Q: The target is sarcosine oxidase subunit gamma from Alphaproteobacteria, and the binder is a nanobody.

Target: MFKLIPQMPLGGVSKSWAGLNIAEVFSGELVSVAFDDDNSKKLNTRFKKKYGVVPPGPNTFVSIQGGSAFWSGQNQLMLLLDGENINADKDVAIKLDGLAYTSLQSDSWASLTVGGERVYDVLERFTALDLRQPRDGFAARSSAHHMAVFILKLSKTKFHLLTPRSSAQSFYDALCHTADNVI

Starting design: EVQLQASGGGFVQPGGSLRLSCAASGYDISGSRMGWFRQAPGKEREFVSAISSSSPPRTYYADSVKGRFTISRDNSKNTVYLQMNSLRAEDTATYYCAPPLVAWFETDPEVYPYWGQGTQVTVSS

A model of the two together, with the target as the first chain:
């Protein structure tokens, strides 16, 4: 019996236009981290010790040891961690000395990259956010076509979009339709 | 605070071999992907090879170096290596190592947040 490889929510779709590529990626393990206000100072100190930097503030993501972290709400973070580890949330809870509530979110979200020289032409028609002005390391929660999305600006020309698994096909179709209309 | 030291470059004749090292300080590579890039004068930085943090590690190579270069890691020494065999004149470049922002194999140098010093490789007769 062959070992089954985990399948991405959309099966690894990819599509290209002149100056634009949209592709699904396996983003590693996604771990939510939530903590009480009472623990915020201790958590910041412990997080810096274990991951190398203070936790990201509003509208940012940062590089950490083993991956990246983005702000997902008041006293809430998401960690994108390299590797395939079904216990990633438990490992994070241990590293954070029990100061945070953690949950494995890897199966709840689909990850898309959107990039190329035409990326703003497409994303500006898809979401209301102003994506040209923020620096690299910008992260925002938004909606597009009534579907939730986290938008991470990786570079001037490349974005990582996370959308709930349950709406991922509709989100991808809407994004590709927008690209068809603009390019 | 975080430092990536690439070393092992030099002059070599075509067909020769070199082994590059990338030692990290202030950064524990055992949980991170690492990549090698190179930049020749007047050209943009281009992807060479990458290695995952898994055990055993997964590796990825640019088509131009596949079969000639081998990436490896020694987490106990906090170091990544690039064994370069059958070197050609077009391999002449400054070689850099860097961790990416992302948890997948990425060839786009813009997704790598910072770069250490490079090491020069010159392949010439």
């Amino acid at each position: 019996m062959f070992k089954l490889i985990p399948q991405m929510p959309l099966g690894g779709v990819s599509k290209s236009w002149a100056g634009l590529n949209i592709a699904e990626v396996f983003s590693g393990e996604l771990v939510s981290v939530a903590f009480d206000d009472d623990n915020s100072k201790k958590l910041n100190t412990r997080f810096k010790k274990k991951y190398g930097v203070v936790p990201p503030g509003p509208n940012t993501f940062v590089s950490i040891q083993g991956g990246s972290a983005f702000w997902s709400g008041q006293n809430q973070l998401m960690l994108l961690l390299d590797g395939e580890n079904i216990n990633a949330d438990k490992d994070v809870a241990i590293k954070l000395d029990g100061l945070a509530y953690t949950s494995l979110q890897s199966d709840s979200w689909a990850s898309l990259t959107v990039g190329g020289e035409r990326v703003y032409d497409v994303l500006e028609r898809f979401t209301a956010l102003d994506l040209r002005q923020p620096r690299d390391g910008f992260a925002a929660r938004s909606s597009a076509h009534h579907m939730a999305v986290f938008i991470l600006k990786l570079s001037k020309t490349k974005f990582h979009l996370l959308t709930p698994r349950s709406s991922a096909q509709s989100f991808y179709d809407a994004l590709c339709h927008t690209a068809d209309n603009v390019i | 605070e975080v430092q990536l030291q690439a070393s092992g470059g030099g002059f070599v004749q075509p067909g020769g071999s070199l082994r590059l090292s990338c030692a990290a300080s202030g950064y524990d590579i055992s949980g991170s992907r690492m990549g090698w890039f190179r930049q020749a004068p007047g050209k943009e930085r281009e992807f060479v090879s990458a290695i995952s943090s898994s055990s055993p590690p997964r590796t990825y190579y640019a088509d131009s170096v596949k079969g000639r270069f081998t990436i490896s890691r020694d987490n106990s020494k906090n170091t990544v290596y690039l064994q370069m065999n059958s070197l050609r004149a077009e391999d002449t470049a400054t070689y850099y190592c860097a961790p990416p922002l992302v948890a997948w194999f990425e060839t786009d140098p813009e997704v790598y947040p910072y770069w250490g010093q490079g090491t020069q490789v010159t392949v010439s007769s």

How does the starting design sit?

A: All structures and mutation effects here are computed predictions, not measurements. Numbering runs sequentially along each chain, with no antibody scheme. The binder's CDR1 and CDR2 loops meet target loops carrying Gln65, Asp82 and Glu84. In CDR3, Trp104 rests against the target's Val25, Ser27, Thr113, Leu154 and His160, while Glu106 pairs with target Lys158.

Q: What does alanine in place of the binder's Arg33 do?

A: This CDR1 arginine lies against target Asp82, forming a salt bridge and a backbone hydrogen bond. The mutation is predicted to destabilize the complex greatly. No reliable pose emerges, plausibly because alanine loses both the charge pairing and much of the packing.

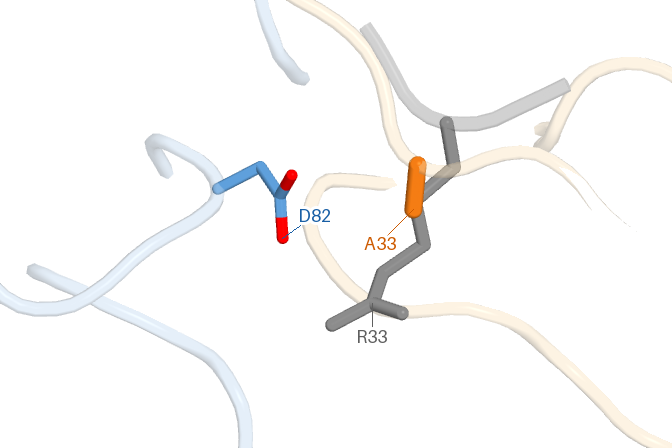
Alanine in place of Arg33 near target Asp82, with the old side chain gray, the new one orange and target residues blue. Here and below, any dashes link polar atoms that lie close in one sampled model; the discussion ignores those that don't recur across predictions.

Q: And threonine in place of Ser32, with histidine in place of Ala103?

A: Ser32 in CDR1 grazes target Gln65, Gly66 and Asp82; Ala103 in CDR3 skims target Phe26 through Gly28, Leu81 and Asp82. Strong destabilization is predicted, and the binder's placement becomes uncertain. Histidine may be too bulky there, but neither mutation is tested alone.

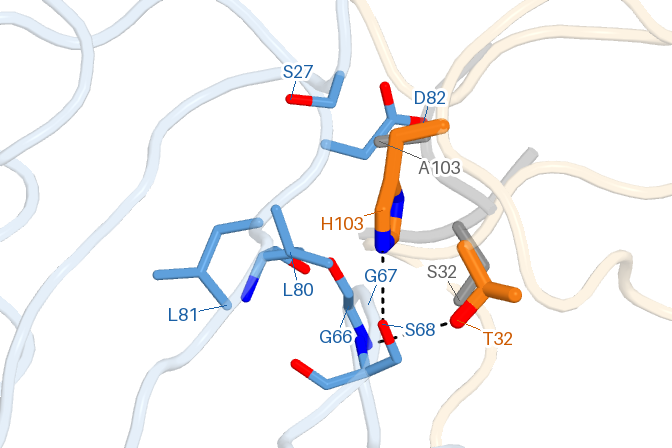
Histidine in place of Ala103 and threonine in place of Ser32, with target Ser27, Gly66, Leu81 and Asp82.

Q: What about tyrosine in place of Asp28?

A: Asp28, in CDR1, only brushes target Gln65. Predicted stability is about unchanged, so the starting design remains the current lead. Tyrosine adds packing and a backbone hydrogen bond to that glutamine, without evident benefit.

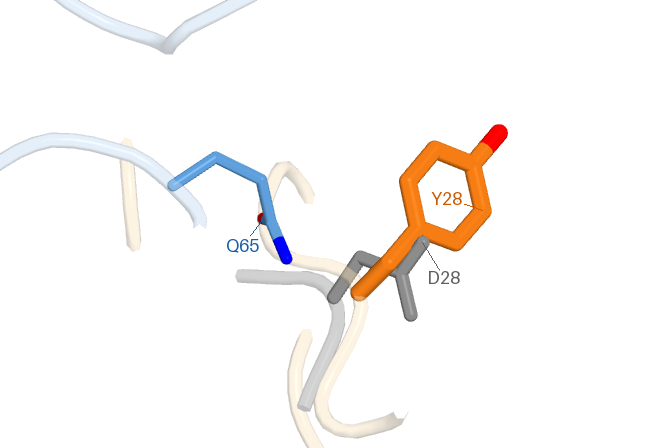
Tyrosine in place of Asp28, with target Gln65.

Q: Phenylalanine in place of Leu101, plus asparagine in place of Glu110?

A: In CDR3, Leu101 contacts target Phe61 and Ser63, and Glu110 hydrogen-bonds to target Ser155. Together the mutations are predicted to destabilize the complex severely, leaving no dependable pose. Crowding by the ring or a lost hydrogen bond could be responsible.

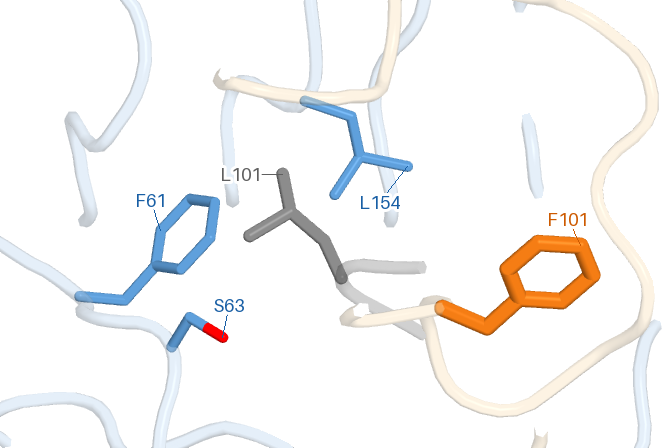
Phenylalanine in place of Leu101, overlaid on the earlier design's pose, with target Phe61, Ser63 and Leu154.

Q: How does asparagine in place of Gly31 fare?

A: This CDR1 glycine lightly touches target Gly66 and Asp82. The complex is predicted to be about as stable as before, and the mutation is not kept. Asparagine also reaches target Lys95, but all its contacts stay faint, probably too faint to matter.

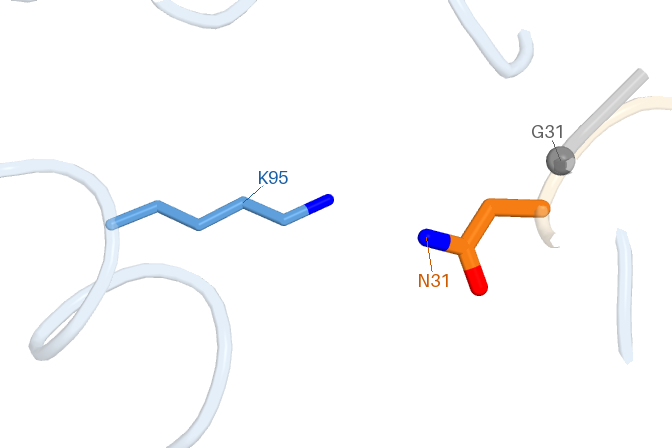
Asparagine in place of Gly31, with target Lys95.

Q: What of arginine in place of Leu101, with leucine in place of Val111?

A: Leu101 sits against target Phe61 and Ser63, and Val111, also in CDR3, against target Leu154. The pair is predicted to stabilize the complex, and this design becomes the current lead. Arginine keeps the Phe61 contact and hydrogen-bonds to the backbone of target Leu154, while the longer leucine spans target Leu154 and Lys158. Either could supply the gain.

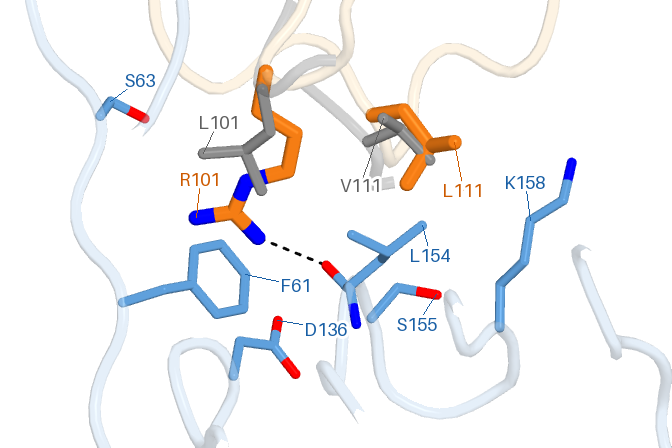
Arginine in place of Leu101 and leucine in place of Val111, with target Phe61, Leu154 and Lys158.

Q: From there, arginine in place of Tyr27 and asparagine in place of Arg33?

A: Tyr27 in CDR1 leans on target Gln65, and Arg33 pairs with target Asp82. This combination is predicted to destabilize the complex. Arg27 keeps the Gln65 contact and bonds to the backbone of target Ile64. Asn33 still touches Asp82, but the salt bridge disappears, as do binder Ser53's hydrogen bonds to it. Those losses probably outweigh the gains.

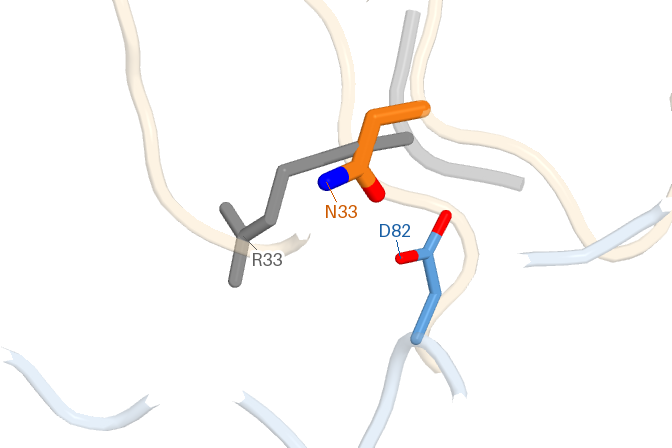
Asparagine in place of Arg33, with target Asp82.

Q: And tryptophan in place of Ser53?

A: This CDR2 serine hydrogen-bonds to target Asp82 through both backbone and side chain. Destabilization is predicted. Tryptophan packs against Asp82 and makes a hydrogen bond, but the backbone bond goes, along with the salt bridge from binder Arg58 to target Glu84. Its bulk may displace the loop.

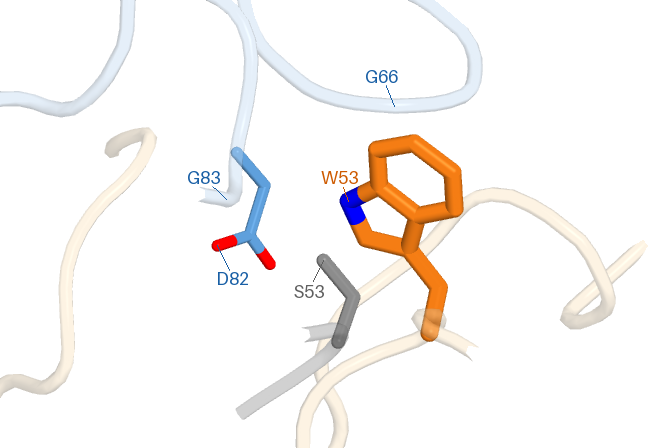
Tryptophan in place of Ser53, with target Gly66, Asp82 and Gly83.

Q: What happens with tyrosine in place of Gly31?

A: Glycine still has only glancing contact with target Gly66 and Asp82. Predicted stability hardly moves, and the current lead stands. The ring settles against target Lys95, apparently a contact of little value.

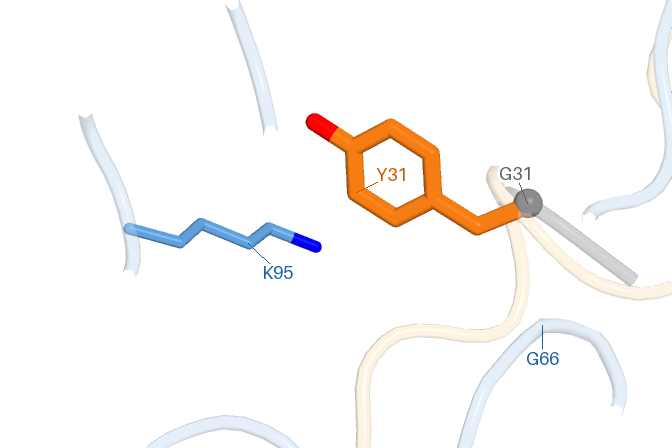
Tyrosine in place of Gly31, with target Gly66 and Lys95.

Q: Phenylalanine in place of Leu111?

A: Leucine rests on target Leu154 and Lys158. The swap is predicted to destabilize the complex. Phenylalanine keeps both partners and some contacts appear elsewhere, but binder Arg101 loses its packing with target Phe61. The larger ring may shift CDR3.

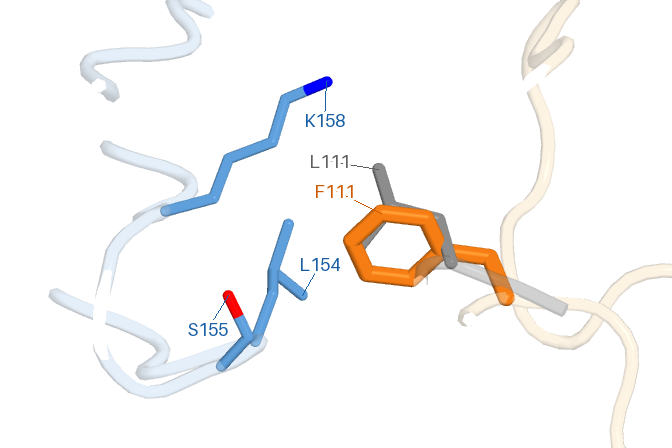
Phenylalanine in place of Leu111, with target Leu154, Ser155 and Lys158.

Q: How about tyrosine in place of Ser32, with isoleucine in place of Leu111?

A: In the current lead, Ser32 hydrogen-bonds to the backbone of target Gly66, and Leu111 covers target Leu154 and Lys158. The prediction is a greatly destabilized complex with no trustworthy pose. Tyrosine may not fit the serine's space, though isoleucine's branching could also contribute.

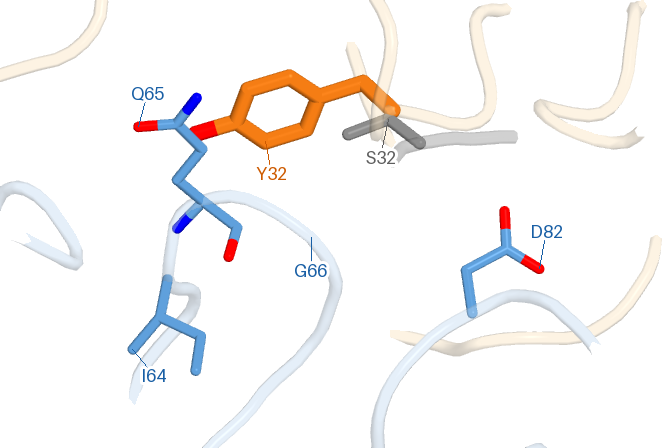
Tyrosine in place of Ser32, with target Ile64, Gln65, Gly66 and Asp82.

Q: And glutamate in place of Tyr27?

A: The tyrosine lies against target Gln65. Replacing it is predicted to destabilize the complex. Glutamate scarcely reaches the glutamine, which suggests that packing there is useful.

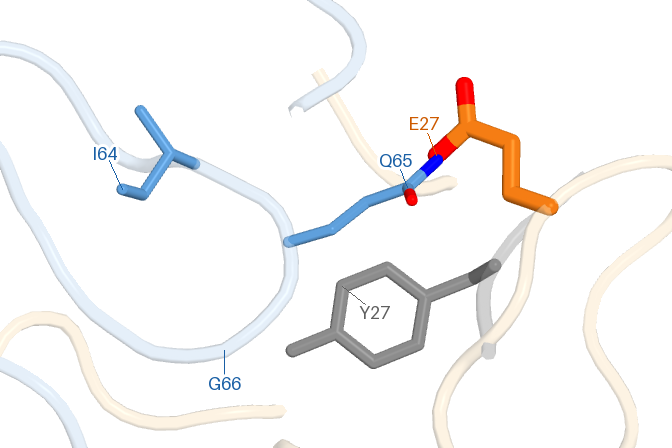
Glutamate in place of Tyr27, with target Ile64, Gln65 and Gly66.

Q: What does isoleucine in place of Gly31 do?

A: Glycine just skirts target Gly66 and Asp82. Isoleucine is predicted to stabilize the complex, and joins Arg101 and Leu111 in the current lead. It packs against target Gln65 and Gly66, while binder Gly26 gains a backbone hydrogen bond to Gln65 and binder Ser54 meets target Gly83. It seems to fill space beside this loop that asparagine and tyrosine leave open.

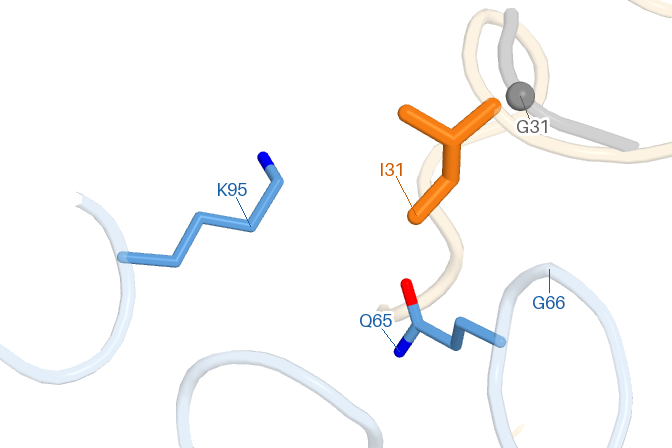
Isoleucine in place of Gly31, with target Gln65, Gly66 and Lys95.

Q: Tyrosine in place of Arg33, together with threonine in place of Glu110?

A: Arg33 forms its salt bridge with target Asp82, and Glu110 bonds to target Ser155. These mutations are predicted to destabilize the complex. Tyrosine retains the packing and backbone bond without the charge, threonine finds no lasting partner, and binder Ser32 loses its bond to target Gly66. New contacts elsewhere apparently cannot compensate.

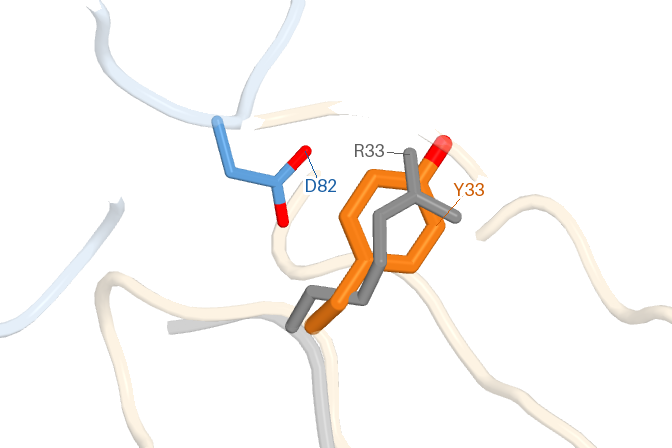
Tyrosine in place of Arg33, with target Asp82.

Q: What about proline in place of Ile31 and tyrosine in place of Ser52?

A: Ile31 contacts target Gln65 and Gly66, while Ser52 in CDR2 grazes target Asp82. A large destabilization is predicted. Proline keeps only Gly66, and tyrosine makes no consistent contact. The backbone bonds from binder Gly26 and Ser53 vanish, as does Ser54's contact with target Gly83. Either mutation might distort the loops.

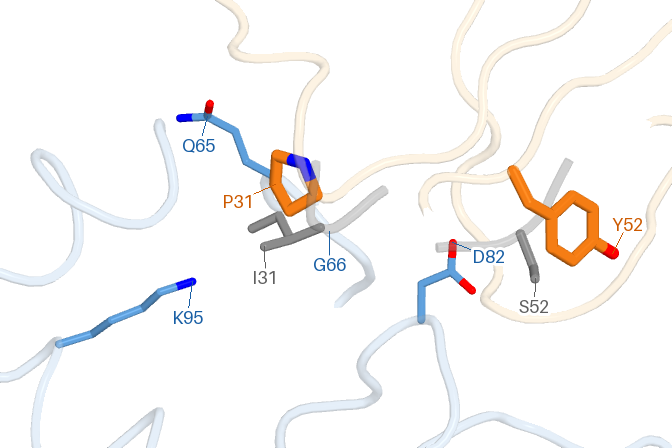
Proline in place of Ile31 and tyrosine in place of Ser52, with target Gln65, Gly66, Asp82 and Lys95.

Q: And glycine in place of Arg101?

A: Arginine touches target Phe61 and bonds to the backbone of target Leu154. The mutation is predicted to stabilize the complex and is carried forward. Glycine merely brushes target Ser63, Gly67 and Ser68, and several contacts go, including binder Val102's with Leu154. However, binder Ala103 gains a backbone-to-backbone hydrogen bond with target Gly28 and packs against target Leu80, while binder Arg58 reaches target Phe26. A small, flexible residue may let CDR3 settle more favorably.

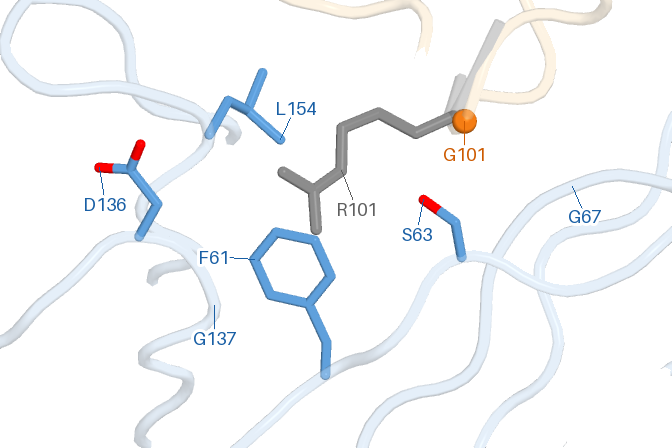
Glycine in place of Arg101, with target Phe61, Ser63, Gly67 and Leu154.

Q: Which design comes out best overall?

A: The one with isoleucine in place of Gly31, glycine in place of Leu101 and leucine in place of Val111. Together these are predicted to stabilize the complex greatly relative to the start, with a confidently modelled interface.

Final design: EVQLQASGGGFVQPGGSLRLSCAASGYDISISRMGWFRQAPGKEREFVSAISSSSPPRTYYADSVKGRFTISRDNSKNTVYLQMNSLRAEDTATYYCAPPGVAWFETDPELYPYWGQGTQVTVSS

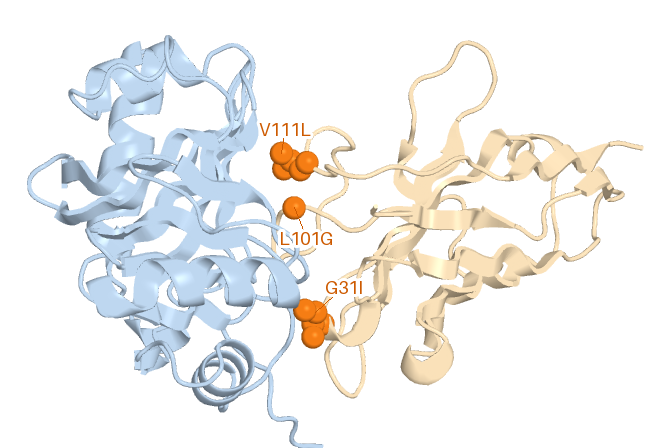
The whole final complex, with the target pale blue, the binder pale orange and side chains that differ from the start as orange spheres.

Q: So what does this target want from a binder?

A: The predictions favor positive partners for its acidic loop: binder Arg33 for target Asp82 and binder Arg58 for target Glu84, supported by a small hydrogen-bonding serine at 53. Beside target Gln65 and Gly66, they favor packing from binder Tyr27 and Ile31. In CDR3, they prefer glycine to arginine at 101, and leucine to phenylalanine at 111, against target Leu154 and Lys158. Binder Trp104 and Glu106 supply broad packing and a salt bridge, though they, like Arg58, are never varied.

The predictions disfavor losing the charge at binder position 33, glutamate at 27 and tryptophan at 53. Larger residues at 32, 52 or 103, proline at 31, phenylalanine at 101 and replacements for Glu110 also look risky, but appear only in paired mutations. Added contacts alone do not ensure a predicted gain, so judge each side chain by what happens to its neighbors' contacts too.